# Substitutions in a minibinder against an acylphosphatase

The target was an acylphosphatase from Oligoflexus, possibly a single domain of the protein, and the starting design was a helical minibinder of 79 residues. Every structure and effect described here was predicted, and none rests on a binding measurement.

Target sequence: MGKVAKRYYFKGRVQGVGFRYHTHSIAAAFPVQGFVQNLPDGRVEMHAEGEEEVLAALVEAIQDRFTGYIHSYEVQDVTALQLKGFEIRR

Starting design: LTRRERYQAMTEQELKETLAYTKSLEAAVVASANQRFRELEAEGAPQADVDLTQRLLRAALGHFGRVKALLEETIKAKQ

This is the structural model for those sequences.
């Protein structure tokens, strides 16, 4: 139980559909930090830092909003970057 | 391991501590979402932004509700 950092790689119809904008808006309502960005391979990367159960709730909220768009995602435990907010990166 | 399997391996005291901590995390999410509602209201944000925030809060409360219910069930099974 404690703060962790994770990277999520979302696959599906996730680019060109407002996914980054809405994920940023969703994350703004949670006590988390990180960023979201498009990858050249068509996936969207989300880096999120926060309490593990809060991150689980965040991902559930994202999946709920994008029902039918997210086909799968991968998650990695990563080293925290100690970010101050949640941003859209290019 | 599944969440159920992890909890089944924990002691009753560890489960009670986890339940209390889960409730505190839920409260933090609710507080954060309520602050977001106030920001959106102050900005005169479109209804779609308010609706999105409401939807995500509902999903988060559902998540925490399920986690708390499993913890409570597991605690009861150890009593």

The binder lay against two target helices and the neighbouring loops. Its second helix, from Y21 to R36, ran across target M1, E51, V54 and the stretch from A28 to P31. Its third helix, from L52 to R66, covered target I26, F30 and the helical face from E53 to R65. From the binder's first helix, R3 formed a salt bridge with target E53.

Each variant was made from the best design so far, called the parent, and compared with it. Substitutions always refer to the binder.

## Y21W

Binder Y21, in the second helix, rested on target M1 and hydrogen-bonded to target E51. With tryptophan there, computed binding went down sharply, and no reliable pose emerged. The larger indole probably could not reproduce the placement of the tyrosine hydroxyl.

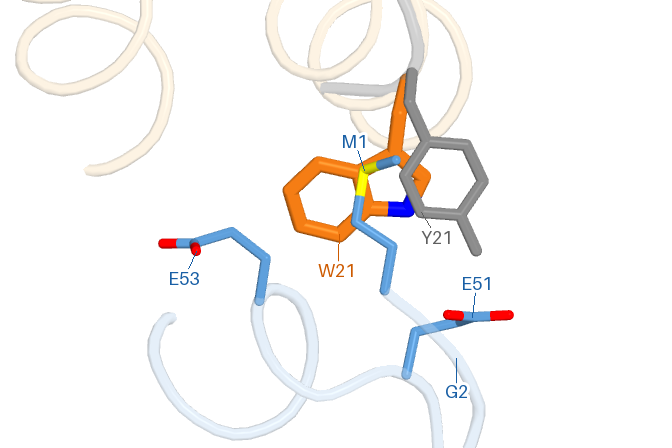
Y21W laid onto the parent's pose near target M1, G2, E51 and E53, with the old side chain gray, the new one orange and target residues blue. Here and below, any dashes link polar atoms that lie close in one sampled model; the text goes by what most predictions agree on, which may be fewer bonds.

## L52A

Binder L52, in the third helix, lay against target R65. Shortening it to alanine brought a large predicted loss and left the binder's position uncertain. Leucine can cover the hydrocarbon stem of an arginine, which a methyl group was probably too short to reach.

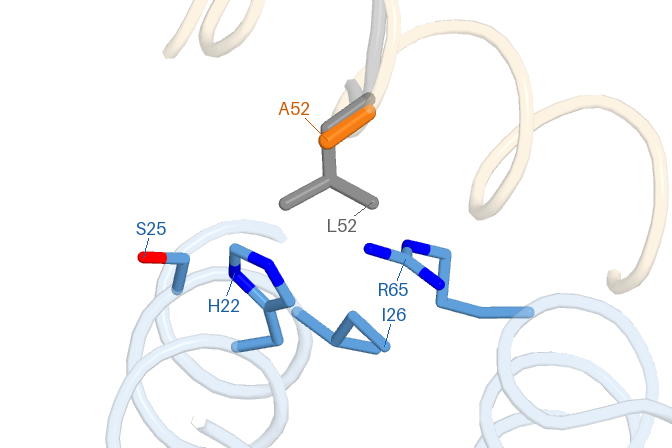
L52A laid onto the parent's pose near target H22, S25, I26 and R65.

## R3L+R36K

Binder R3 paired with target E53, while binder R36 leaned on target A28 and A29. Predicted binding was greatly reduced, with no dependable model of the complex. Leucine cannot form a salt bridge, and lysine lacks arginine's flat guanidinium group, so either substitution could have been responsible.

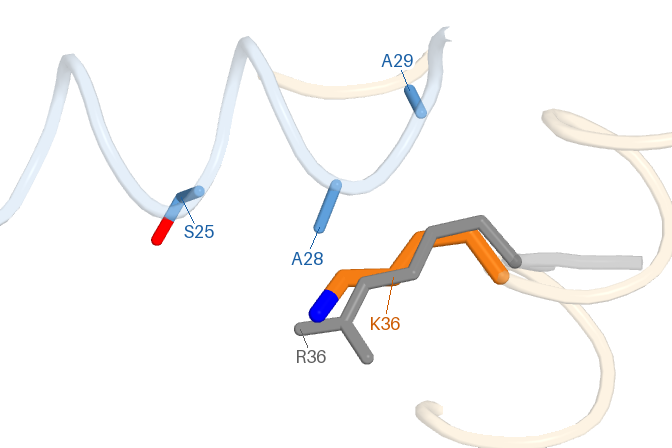
R36K beside target S25, A28 and A29.

## A59E

Binder A59, in the third helix, touched target A61. Glutamate made computed binding go down. The new side chain contacted target D64, bringing like charges close together, and their repulsion likely outweighed the added packing. The starting design remained the parent.

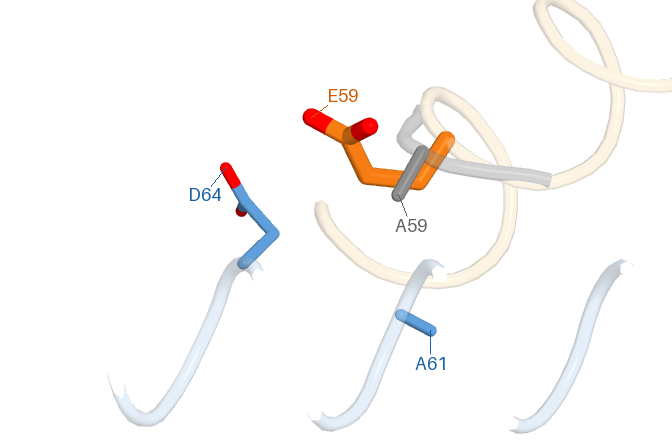
A59E beside target A61 and D64.

## T53L+H63F

Binder T53 only grazed target A29. Binder H63 hydrogen-bonded to target E53 and E60 and lay across target A56, A57 and E60. Together the substitutions gave a predicted gain, and this variant became the parent.

Binder L53 still only brushed target A29. Binder F63 gave up the hydrogen bonds but packed against target E53, A56, A57 and E60, and binder L25 also came to touch target E53. Alanines and glutamate stems offer nonpolar surface even in an acidic patch, which may suit a phenyl ring. Leucine also favors a helix more than threonine does, so the credit could not be assigned to either substitution alone.

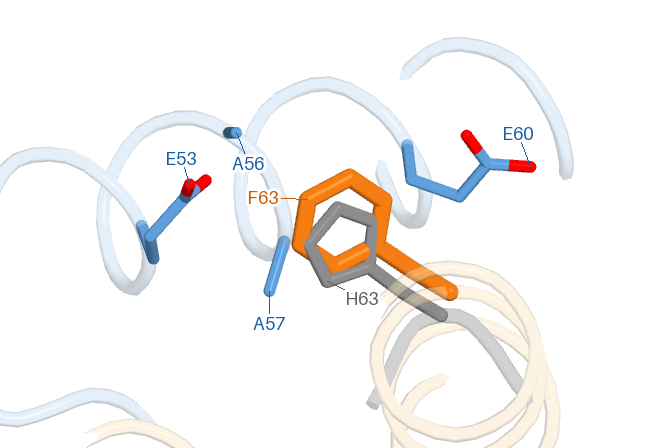
H63F beside target E53, A56, A57 and E60.

## F64N

Binder F64 sat against target E53 and A57. The predicted loss with asparagine was large, and the complex could not be modelled with confidence. A small polar amide was probably a poor replacement for the ring's broad nonpolar surface.

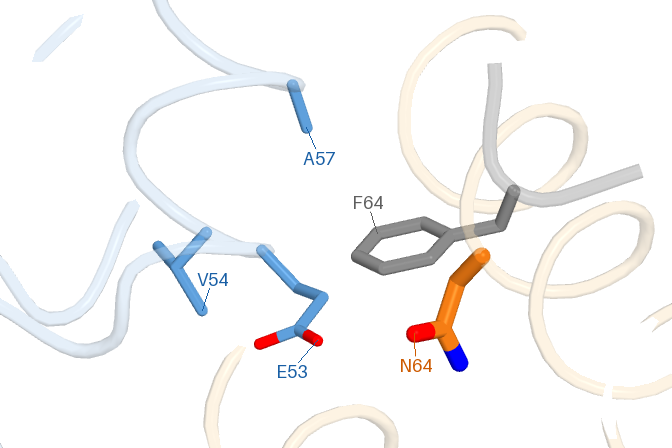
F64N beside target E53, V54 and A57.

## S32D

Binder S32, in the second helix, hydrogen-bonded to the backbone of target A29 and nestled against target F30 and P31. Computed binding fell steeply with aspartate, and no trustworthy pose remained. Serine is small and can donate a hydrogen bond to a backbone carbonyl. Aspartate normally cannot, and probably pressed its charge into a tight space.

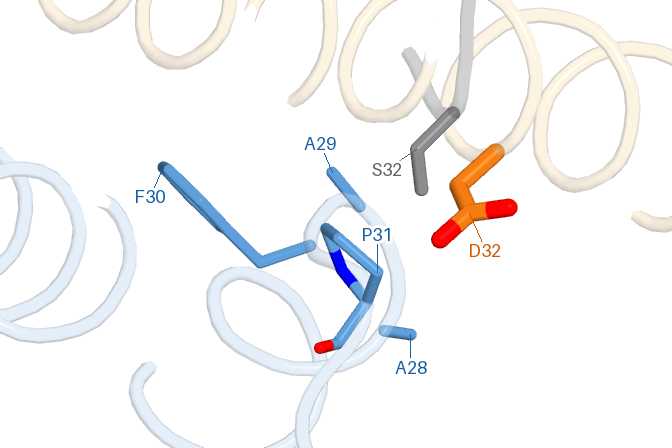
S32D beside target A28, A29, F30 and P31.

## Q54R+F63H

Binder Q54 had no consistent contact with the target, whereas binder F63 covered target E53, A56, A57 and E60. Predicted binding was reduced, so the parent stayed.

Binder R54 made no lasting contact either. The restored histidine regained its hydrogen bonds to target E53 and E60, but binder L25 lost its packing on target E53. This suggested that phenylalanine's packing was worth more than histidine's hydrogen bonds, although an indirect effect of R54 could not be excluded.

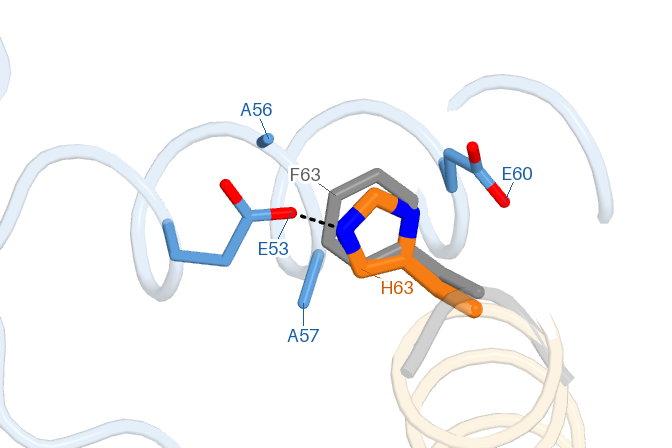
F63H beside target E53, A56, A57 and E60.

## Y21A+V29F

Binder Y21 contacted target M1 and E51, and binder V29 fitted against target F30 and V54. The pair caused a large predicted loss, without a reliable pose. Alanine removed the tyrosine's ring and hydroxyl, while phenylalanine may have overfilled the valine's space. Their effects could not be separated.

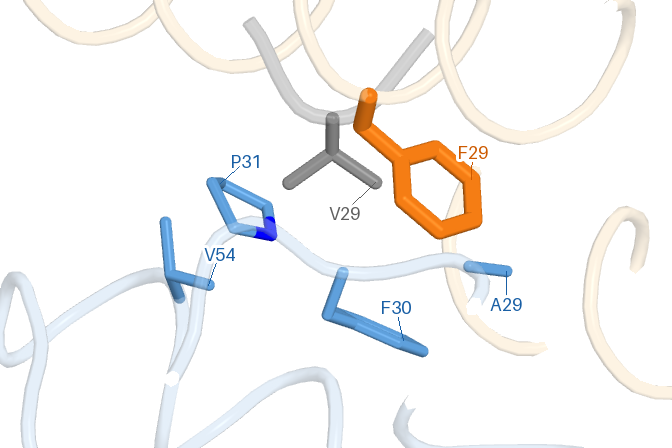
V29F beside target A29, F30, P31 and V54.

## R55M

Binder R55, in the third helix, formed a salt bridge with target D64 and a hydrogen bond to its backbone. Methionine sent computed binding far down. It made only glancing contact with target R65. Binder L52 gained packing on target H22, but binder F63 lost its contact with target E53. The arginine's charged tip had probably anchored this part of the helix.

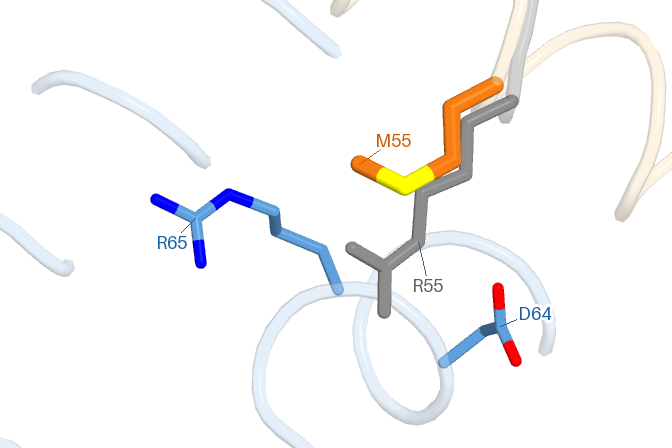
R55M beside target D64 and R65.

## R36I

In this parent, binder R36 rested on target A29. Predicted binding was much reduced with isoleucine, and the binder's placement became uncertain. The arginine had no salt bridge here, so its contacts explained little of so large an effect. Its length and flat tip may have mattered, which would also fit the variant containing R36K.

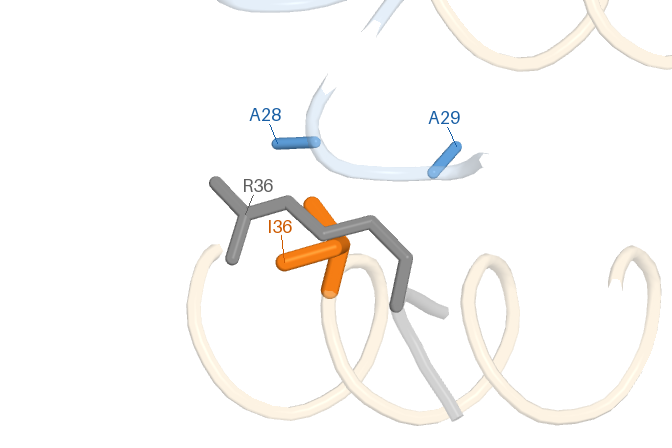
R36I beside target A28 and A29.

## A59L+F63D

Binder A59 now touched target A61 and D64, and binder F63 lay between target E53 and E60. Computed binding dropped heavily, leaving no credible pose. Aspartate removed the ring and probably placed a negative charge between the target's glutamates. That could account for the result, so leucine's own effect at position 59 remained unknown.

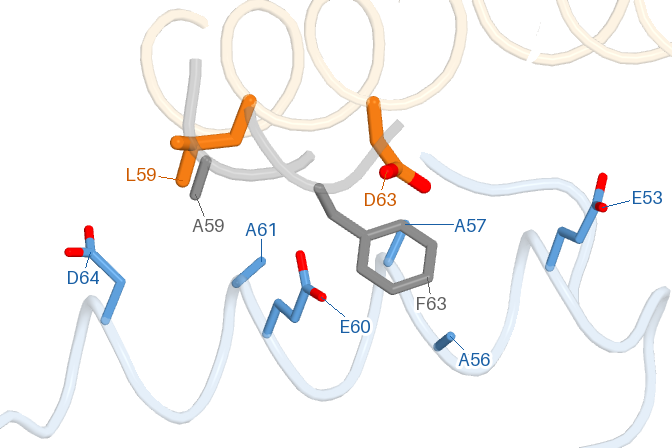
F63D and A59L beside target E53, A56, A57, E60, A61 and D64.

## R66I

Binder R66, in the third helix, made a salt bridge with target E60. The outcome with isoleucine was a predicted loss. The new residue had no stable target contact. Although binder R55 gained packing on target D64, binder L25 lost contact with target E53, and binder S32 with target P31. The salt bridge may have helped to seat the wider interface.

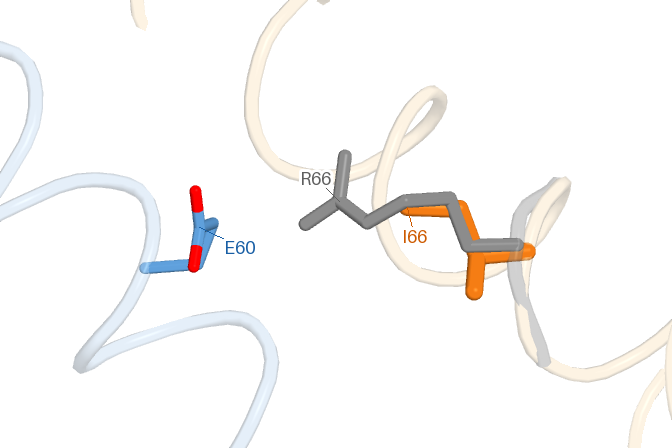
R66I beside target E60.

## A59V

Binder A59 lay against target A61 and D64. With valine, computed binding went up, and the variant became the parent.

Binder V59 packed on target E60 and D64, and binder F64 gained contact with target V54. Valine probably filled a little more space between the acidic side chains without the repulsive charge that glutamate had brought.

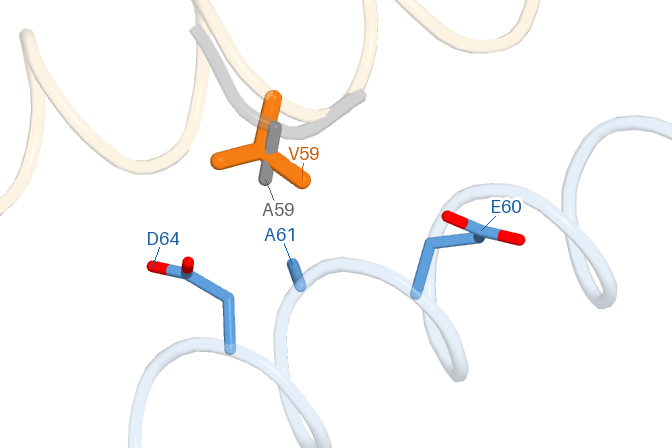
A59V beside target E60, A61 and D64.

## Y21K+S32L

Binder Y21 touched target M1 and hydrogen-bonded to target E51, while binder S32 contacted the backbone of target A29 and the rings of target F30 and P31. Predicted binding was severely reduced, and no pose could be trusted. Lysine might pair with a glutamate but lacks tyrosine's ring. Leucine, like aspartate, is larger than serine and lacks its hydroxyl. Either substitution may have done the damage.

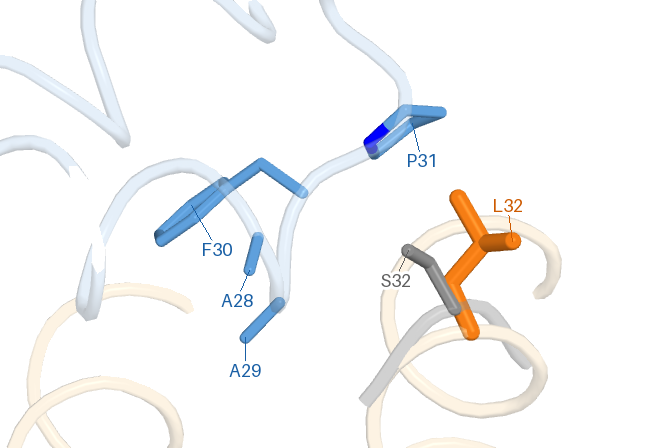
S32L laid onto the parent's pose near target A28, A29, F30 and P31.

## A60L

Binder A60, in the third helix, sat against target F30. A large predicted loss followed the change to leucine, and the complex had no well-defined arrangement. The helix probably approached the target's ring too closely to accommodate a bulky side chain.

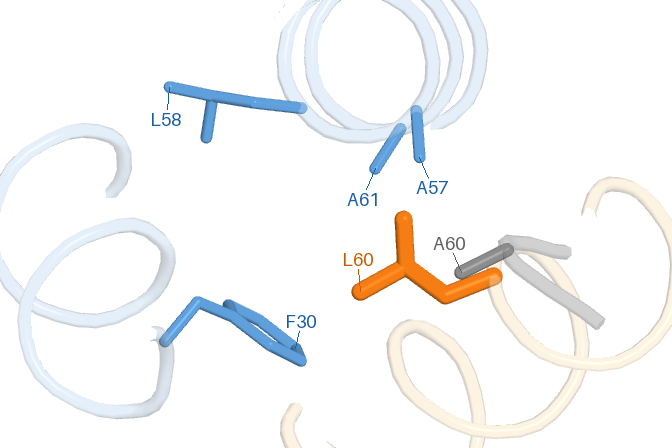
A60L beside target F30, A57, L58 and A61.

## L56A

Binder L56, in the third helix, packed against target I26 and A61. Predicted binding was improved with alanine, and the substitution was kept.

Binder A56 retained the contact with target I26 but no longer reached target A61. Meanwhile binder L52 gained packing on target H22 and I26, and binder L53 settled against target A29. Removing bulk likely let the helix sit closer, so that neighbouring side chains made better contact.

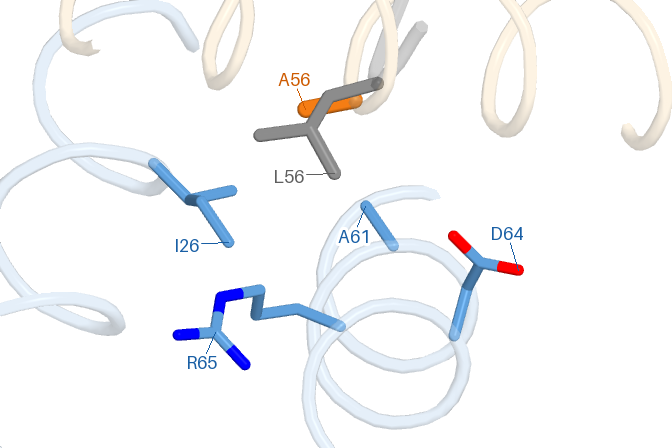
L56A beside target I26, A61, D64 and R65.

## The resulting design

The best design carried T53L+L56A+A59V+H63F, all in the third helix. Its predicted binding was greatly improved over the start, and its interface was modelled with confidence. In that model, binder R6 joined R3 in pairing with target E53.

Final design: LTRRERYQAMTEQELKETLAYTKSLEAAVVASANQRFRELEAEGAPQADVDLLQRALRVALGFFGRVKALLEETIKAKQ

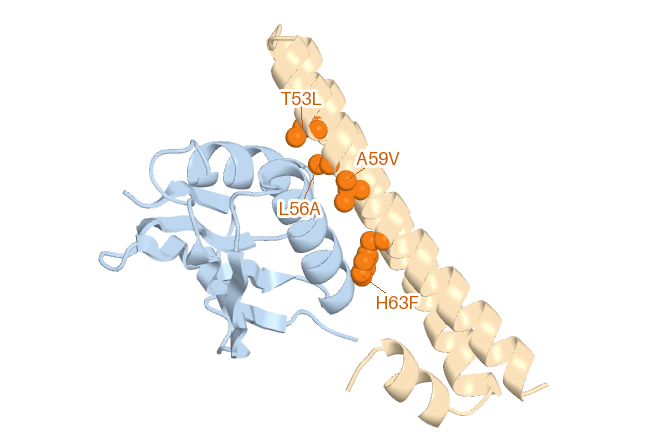
The whole final complex, with the target pale blue, the binder pale orange and the side chains that differ from the start as orange spheres.

## What this target wants from a binder

The predictions favored nonpolar packing matched to the available space. Along the binder's third helix, that meant leucine at 52 against target H22, I26 and R65, alanine at 56 and 60 facing target I26 and F30, and valine at 59. They also favored phenylalanine at 64 and probably at 63, over the target helix around A57. Leucine at 53 was carried along but never tested alone.

Around that packing, the predictions favored arginines at binder positions 55 and 66, paired with target D64 and E60. Binder R3 and R6 met target E53, though their separate value was not established.

On the binder's second helix, the predictions favored keeping Y21 for target M1 and E51, the small hydrogen-bond donor S32 for the backbone of target A29, and the long side chain of R36. Binder L25 and V29 added nonpolar contact with target V54, but neither was changed on its own.

The predictions argued against acidic side chains at binder positions 32, 59 and probably 63, against bulk at 56 and 60, and against shrinking 52 or 64. They also disfavored trading the salt-bridging arginines at 55 and 66 for nonpolar residues.